Our target was a bacterial leucine-rich repeat surface protein of the BspA family, possibly just one domain of it. The site lay almost entirely on loops, where tyrosines sat among acidic and basic side chains.

Here is the target: MYKMGTKKKVGFALLAIMVFNLSSSYADSQHKYFPKTREELKAFVQDESINLGEIDTSAITDMAKLFEGSTRQDFSGIESWDTCKVKYMDNIFYSAESFNQPLDKWNTSSVKYIQEMFYGAESFNQSLDSWNVKNVLDMRDIFGSSPLQNNPPKWYKE

And here is the starting design, a 66-residue minibinder: MITLDEAIATLAEIREARRRALRGAGGRLGREEAEAEFRRRMSRLFFEVRETGDDDDQERISAAMR

A model of the two together, with the target as the first chain:
């Protein structure tokens, strides 16, 4: 027969696990914006008062030109974007001169187009070696005028 | 809405405009401007074909651009 203290200790451990899971789930559900189209997503990212981590990108298939020429200074939160359904990333950071966030956690397995993705992203110097580019059909000029031009990821073929 | 044939014709026009701009360029900065305009027009054309929703046309225009 369990002693009362043993059941209490088990209850605390289960509660701690449940609180951790709820906190993790709560952090994942802290999104405030739920764009369904590229156009809706673009409107949110153009509002620089919005933290990018507040945007749920899980429905998005097209991110082309999303930050083209962007003068945004704070890209924090973009690292956590769900990209599993994204097919188009062409020109997404074209001339985004201040962009330099880690993107190694992005799921690129569905992506077909990444041409000019970092062209003119003059501050971008993050590793992309983890990316799965098996479905990519066009990767022309990804890193032109960027720090990775002379040290591209191992998967890059000019 | 643009057809693949119209996109191919537009690609040819973009390439000819690039050739003309490079012939008229007065130096490195002029050539850089011509190349930048070429990239902008190419990406705009690619995006326009994609908006038709035909994945085959997208792959074909991409191949022509490569």
């Amino acid at each position: 027969m369990y002693k009362m203290g043993t059941k209490k200790k088990v209850g605390f451990a289960l509660l701690a696990i449940m609180v951790f899971n709820l906190s993790s789930s709560y952090a994942d559900s802290q999104h405030k914006y739920f764009p369904k189209t590229r156009e809706e997503l673009k409107a949110f990212v153009q509002d620089e008062s919005i933290n990018l981590g507040e945007i749920d990108t899980s429905a998005i298939t097209d991110m082309a030109k999303l930050f083209e020429g962007s003068t945004r200074q704070d890209f924090s939160g973009i690292e956590s974007w769900d990209t599993c359904k994204v097919k188009y990333m062409d020109n997404i950071f074209y001339s985004a001169e201040s962009f330099n966030q880690p993107l190694d956690k992005w799921n690129t397995s569905s992506v077909k187009y990444i041409q000019e993705m970092f062209y003119g992203a003059e501050s971008f110097n993050q590793s992309l070696d983890s990316w799965n580019v098996k479905n990519v059909l066009d990767m022309r000029d990804i890193f032109g005028s960027s720090p990775l031009q002379n040290n591209p990821p191992k998967w890059y073929k000019e | 809405m643009i057809t693949l044939d119209e996109a191919i014709a537009t690609l040819a026009e973009i390439r000819e405009a690039r050739r003309r701009a490079l012939r008229g360029a007065g130096g490195r900065l002029g050539r850089e401007e011509a190349e930048a305009e070429f990239r902008r027009r190419m990406s705009r054309l690619f995006f326009e074909v994609r908006e038709t929703g035909d994945d085959d046309d997208q792959e074909r225009i991409s191949a022509a651009m490569r």

The binder met the site with its second and third helices and its tail. Every structure and binding outcome here was computed, and none was measured. Each candidate was built on the best design so far, the incumbent, and compared with it.

## Candidate 1

We began with p.Phe46Trp + p.Arg50Lys in the binder's second helix. Phe46 had rested against target Asp90 and Tyr113, while Arg50 had formed a salt bridge with target Asp62 and touched Tyr88. Engineered into the incumbent, the pair greatly loosened predicted binding. No reliable bound arrangement emerged, and this comparison could not apportion the blame.

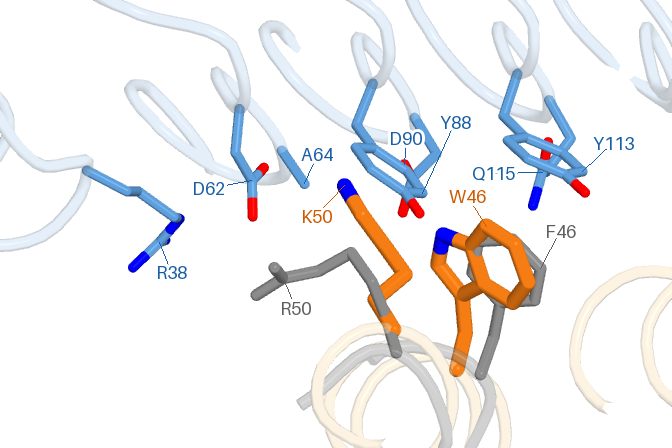
The p.Phe46Trp + p.Arg50Lys variant is overlaid on the earlier pose near target Asp62, Tyr88, Asp90 and Tyr113, with old side chains gray, new ones orange and target residues blue. Throughout, dashed lines are the polar contacts of just the one model drawn; some don't hold up in repeat predictions, and the text doesn't count them.

## Candidate 2

Next came p.Phe46Trp + p.Arg66Lys. Binder Phe46 had touched target Asp90 and Tyr113; the binder's terminal Arg66 had hydrogen-bonded to the backbone of target Leu137 and touched Asp138 and Arg140. The predicted effect was favorable, and both mutations were kept. The tryptophan lay against target Tyr88 and Tyr113 and hydrogen-bonded to Asp90, while the lysine only grazed Leu137 and Arg140. An indole offers both an aromatic face and a hydrogen-bond donor, which plausibly helped, although it was not tested alone and other contacts shifted too.

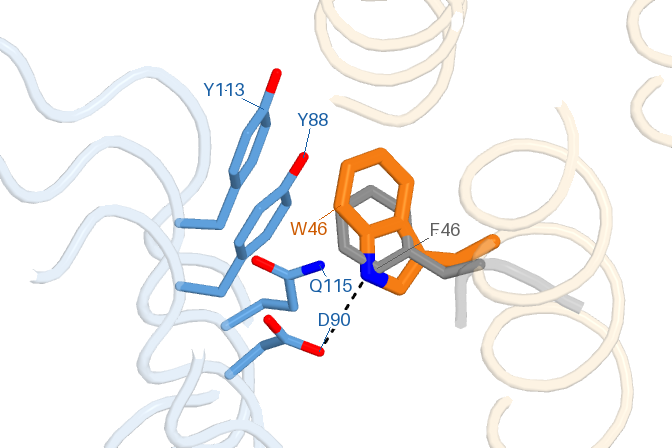
Here p.Phe46Trp appears beside target Tyr88, Asp90, Tyr113 and Gln115.

## Candidate 3

In the third helix, p.Gln58Leu + p.Met65Leu replaced a glutamine hydrogen-bonded to target Tyr88 and a methionine touching target Arg140. The computed verdict: a large loss. Both leucines still touched those partners, but leucine's side chain cannot hydrogen-bond, which may explain part of the cost.

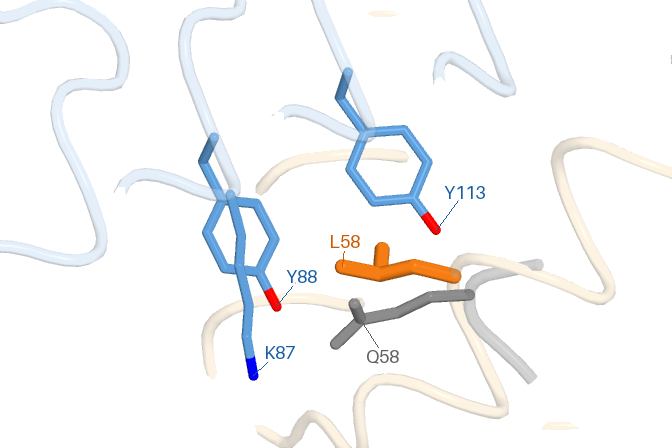
Target Lys87, Tyr88 and Tyr113 are drawn around p.Gln58Leu.

## Candidate 4

The mutation p.Ile8Leu changed a first-helix residue with no lasting target contact. The binder bearing it was predicted to engage about as tightly as the incumbent, which stayed. Leucine made no lasting contact either, consistent with a mild swap away from the interface.

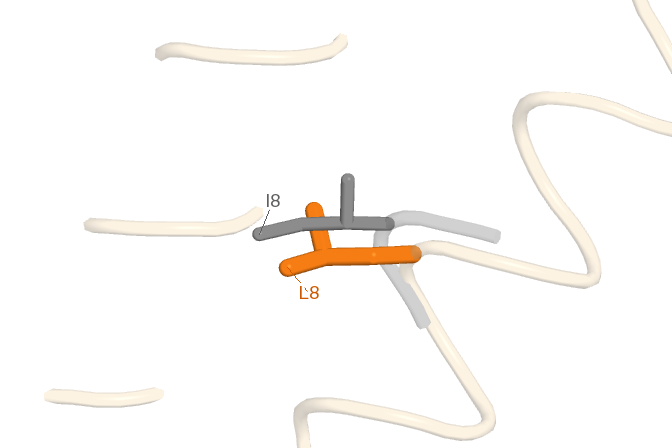
This view shows p.Ile8Leu, with no target residue near enough to draw.

## Candidate 5

Then came p.Glu59Asp + p.Met65Phe in the third helix. The glutamate had paired with target Lys112 and touched Leu137, and the methionine had touched Arg140. The modelled consequence for complex formation was a large loss. The phenylalanine made a backbone hydrogen bond with target Arg140, but the aspartate held no steady contact. Being one carbon shorter, it perhaps lacked the reach, though either mutation could have hurt.

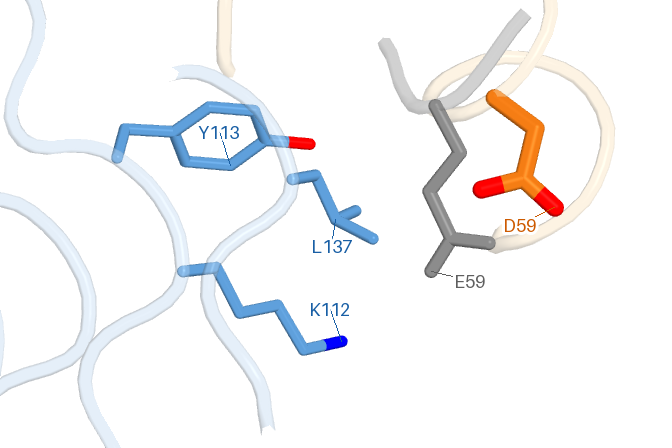
Here p.Glu59Asp is shown with target Lys112, Tyr113 and Leu137.

## Candidate 6

With p.Arg50Lys + p.Glu59Arg, we changed an arginine now bridging target Asp62 and Asp90, and the glutamate paired with target Lys112. According to the model, this likely diminished binding severely. No dependable complex formed. A positive charge facing Lys112 could have been repelled, but the change at binder position 50 might have sufficed.

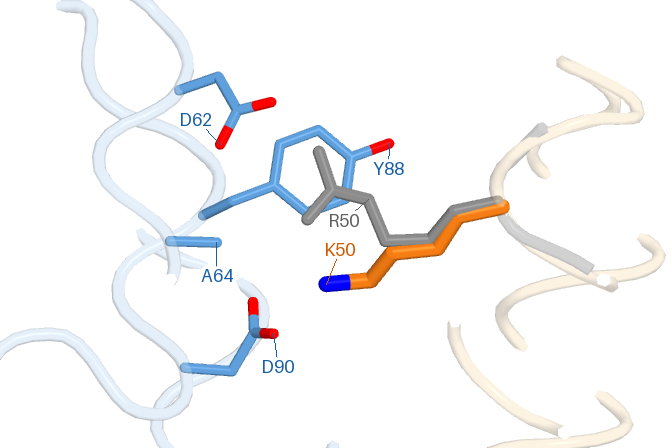
Overlaid on the earlier pose, p.Arg50Lys appears with target Asp62, Ala64, Tyr88 and Asp90.

## Candidate 7

The pair p.Asp55Glu + p.Lys66Gln replaced a third-helix aspartate salt-bridged to target Lys87 and the terminal lysine that brushed target Leu137 and Arg140. Built into the incumbent, they tightened predicted binding and were carried forward. The glutamate reached both target Lys87 and Lys112, while the glutamine hydrogen-bonded to Asp138 and leaned on Arg140. The longer acid, the new hydrogen bond, or both could have been responsible.

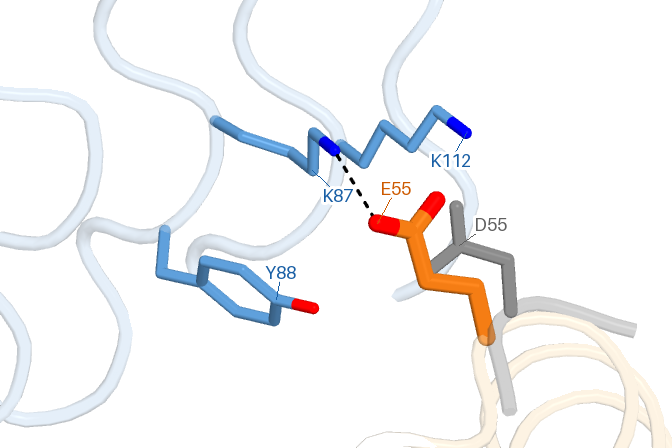
Target Lys87, Tyr88 and Lys112 accompany p.Asp55Glu.

## Candidate 8

In p.Glu59Lys + p.Ser62Asn, the third helix gave up the glutamate paired with target Lys112 and a serine hydrogen-bonded to target Asp138. The computed effect was strongly unfavorable. The asparagine kept that hydrogen bond, whereas the lysine touched target Leu137 without any salt bridge. That made the charge reversal the likelier cause.

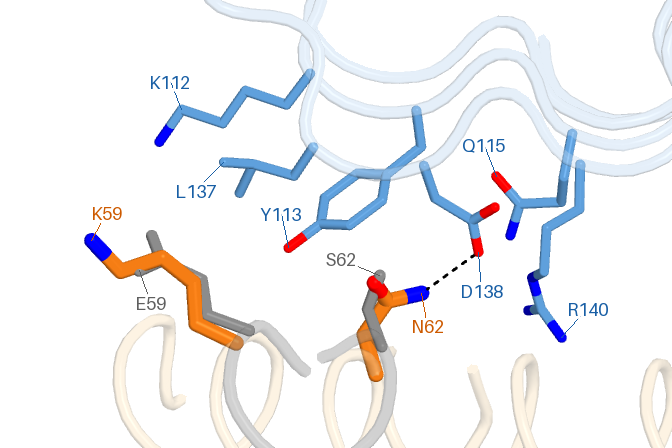
Here p.Glu59Lys + p.Ser62Asn appears with target Lys112, Tyr113, Leu137 and Asp138.

## Candidate 9

The single mutation p.Arg39Gln removed a second-helix arginine that had hydrogen-bonded to target Tyr119 and lain against it and Asp141. The predicted verdict: a heavy loss. The binder could not be placed with confidence, so we could only infer that arginine's length and charge suited this aromatic, acidic patch.

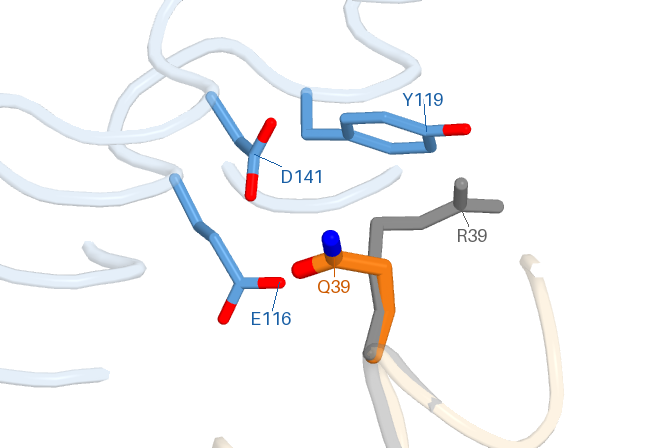
Laid onto the earlier pose, p.Arg39Gln is shown with target Glu116, Tyr119 and Asp141.

## Candidate 10

Now p.Arg50Lys came alone, replacing the arginine that bridged target Asp62 and Asp90 and rested on Tyr88. This binder was predicted to engage far less tightly than the incumbent. The lysine kept no stable target contact. Charge alone was apparently insufficient: arginine's broad, flat guanidinium group can span carboxylates and lie against a ring in ways that lysine's amine cannot easily match.

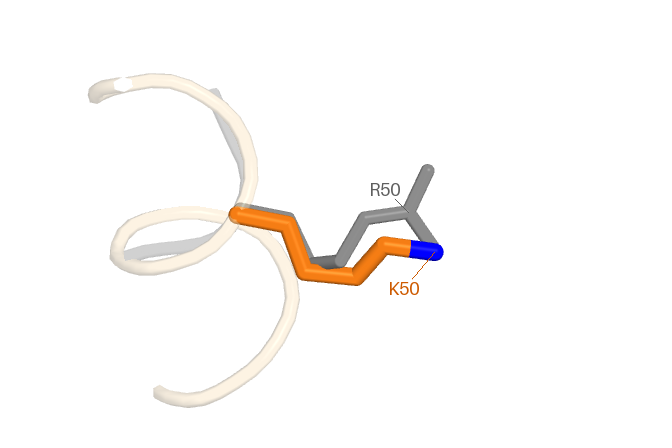
For p.Arg50Lys, the old binder is laid onto the new pose, with no target residue close enough to draw.

## Candidate 11

The combination p.Arg50Lys + p.Glu59Ser altered the binder's links to target Asp62 and Asp90 and to target Lys112, respectively. The computed consequence was a large loss, with no trustworthy placement. Since the lysine had been damaging alone, this told us little about serine.

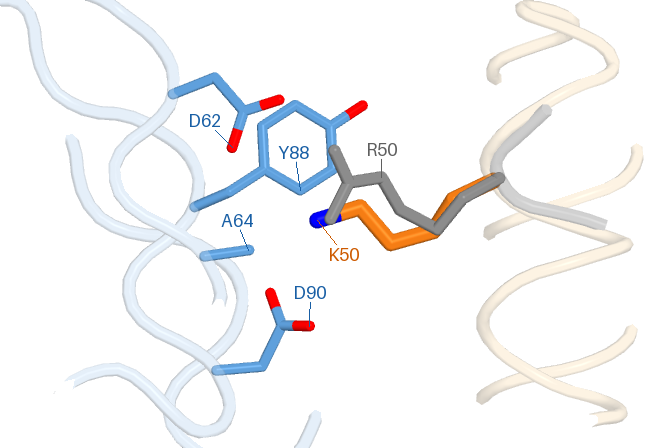
Target Asp62, Ala64, Tyr88 and Asp90 frame p.Arg50Lys, overlaid on the earlier pose.

## Candidate 12

Next, p.Arg39Leu + p.Gln58Arg replaced the binder's hydrogen-bond partners for target Tyr119 and Tyr88. The model suggested sharply diminished binding. The new arginine still hydrogen-bonded to Tyr88, while the leucine touched target Glu116, Tyr119 and Asp141 without a hydrogen bond. Losing binder Arg39 probably contributed, as the glutamine substitution there had suggested.

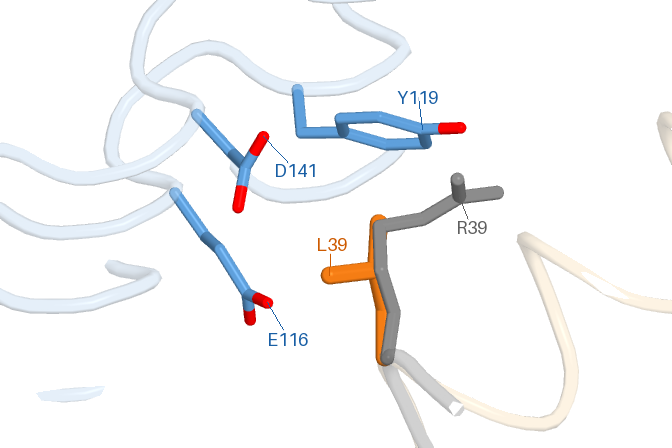
Here p.Arg39Leu sits beside target Glu116, Tyr119 and Asp141.

## Candidate 13

With p.Arg50Lys + p.Gln66Ile, we changed the arginine bridging target Asp62 and Asp90 and the glutamine bonded to target Asp138. Introduced together, they greatly loosened predicted binding. No convincing complex emerged, and the lysine's established penalty obscured any effect of isoleucine.

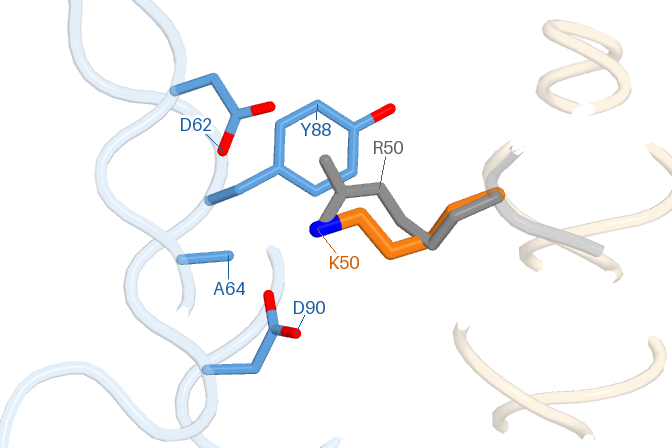
On the earlier pose, p.Arg50Lys is drawn with target Asp62, Ala64, Tyr88 and Asp90.

## Candidate 14

The pair p.Arg50Lys + p.Gln66Arg changed those same partners of target Asp62, Asp90 and Asp138, this time restoring the original tail residue. The predicted effect was strongly unfavorable. The binder's placement was again uncertain; a terminal arginine evidently could not make up for the one lost at position 50.

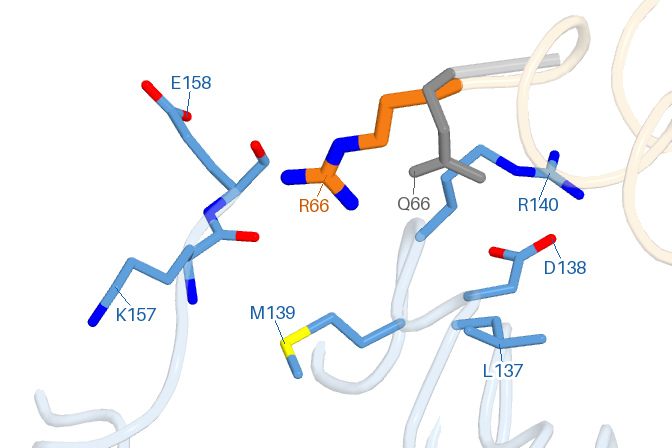
Overlaid on the earlier pose, p.Gln66Arg appears near target Leu137, Asp138, Met139 and Arg140.

## Candidate 15

In the second helix, p.Arg39Tyr + p.Phe47Pro replaced the arginine bonded to target Tyr119 and a phenylalanine touching target Ala64, Lys65 and Asn91. The modelled verdict: a large loss. There were no reliable contacts to inspect. Proline may have distorted the helix, and removing the arginine was another plausible cause.

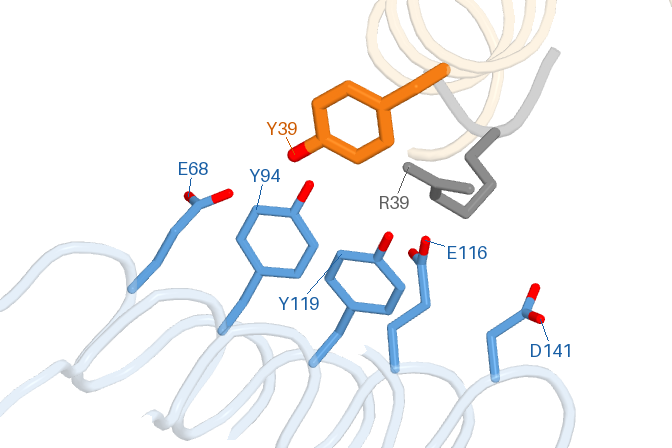
Target Tyr94, Glu116, Tyr119 and Asp141 are shown with p.Arg39Tyr, laid onto the earlier pose.

## Candidate 16

Then p.Met42Gln + p.Ser62Arg changed a second-helix methionine that skimmed target Arg140 and the serine bonded to target Asp138. This binder was expected to engage far less tightly than the incumbent. It found no well-defined placement. A bulky arginine might have crowded the serine's position, but the cause remained unresolved.

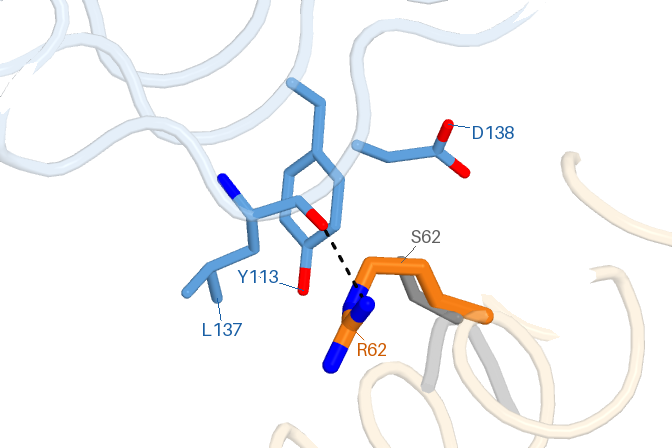
Here p.Ser62Arg is drawn with target Tyr113, Leu137 and Asp138.

## Candidate 17

On its own, p.Gln66Met replaced the tail glutamine that hydrogen-bonded to target Asp138 and touched Arg140. The predicted consequence for complex formation was a loss. Methionine touched both residues but lacked the hydrogen bond, suggesting that a polar tip was useful here.

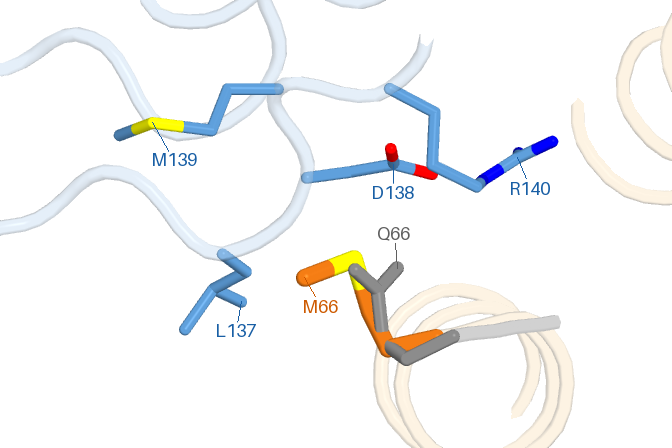
Target Leu137, Asp138, Met139 and Arg140 accompany p.Gln66Met.

## Candidate 18

The mutation p.Phe47Asp replaced the second-helix ring lying against target Ala64, Lys65 and Asn91. According to the model, it likely enhanced binding, and this candidate became the incumbent. The aspartate formed a salt bridge with target Lys65, which also regained a hydrogen bond from binder Ser43. Those gains apparently outweighed the new acid's closeness to target Asp90 and the loss of binder Arg50's salt bridge to that residue.

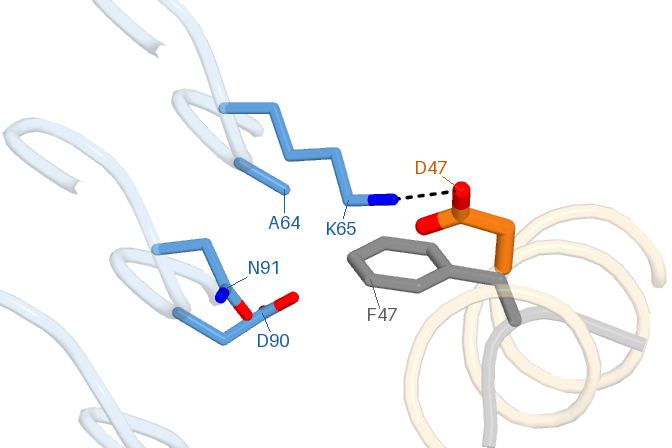
Here p.Phe47Asp is shown with target Ala64, Lys65, Asp90 and Asn91.

## The resulting design

Candidate 18 was the best overall, predicted to bind far better than the start, with a confidently modelled interface. Relative to the start, it carried p.Phe46Trp + p.Phe47Asp + p.Asp55Glu + p.Arg66Gln.

Its sequence was: MITLDEAIATLAEIREARRRALRGAGGRLGREEAEAEFRRRMSRLWDEVRETGDEDDQERISAAMQ

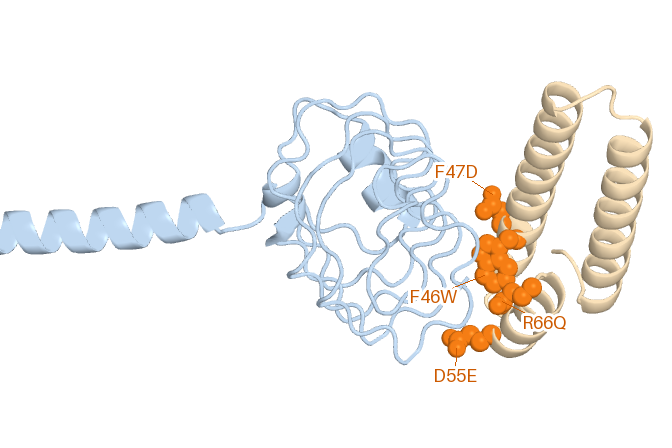
The whole final complex shows the target in pale blue and the binder in pale orange, with side chains that differ from the start as orange spheres.

So what did this target want? On the binder's second helix, the predictions favored arginine at 39, against target Tyr119, and at 50, against target Asp62 and Tyr88, with aspartate at 47 facing target Lys65. At the tail, they preferred glutamine to methionine beside target Asp138. Single mutations supported each of these choices.

With less certainty, because the mutations came in pairs, they favored tryptophan at binder position 46 against target Tyr88, Asp90 and Tyr113, and glutamates at 55 and 59 to reach the target's Lys87 and Lys112 patch. They also favored keeping binder Gln58 and Ser62 as hydrogen-bond partners for target Tyr88 and Asp138.

The predictions argued most clearly against lysine at binder position 50 and against giving up Arg39. More tentatively, they disfavored shortening the acid at 59, reversing its charge, or putting proline in the second helix. Overall, they favored side chains that matched their partners in reach and shape as well as charge.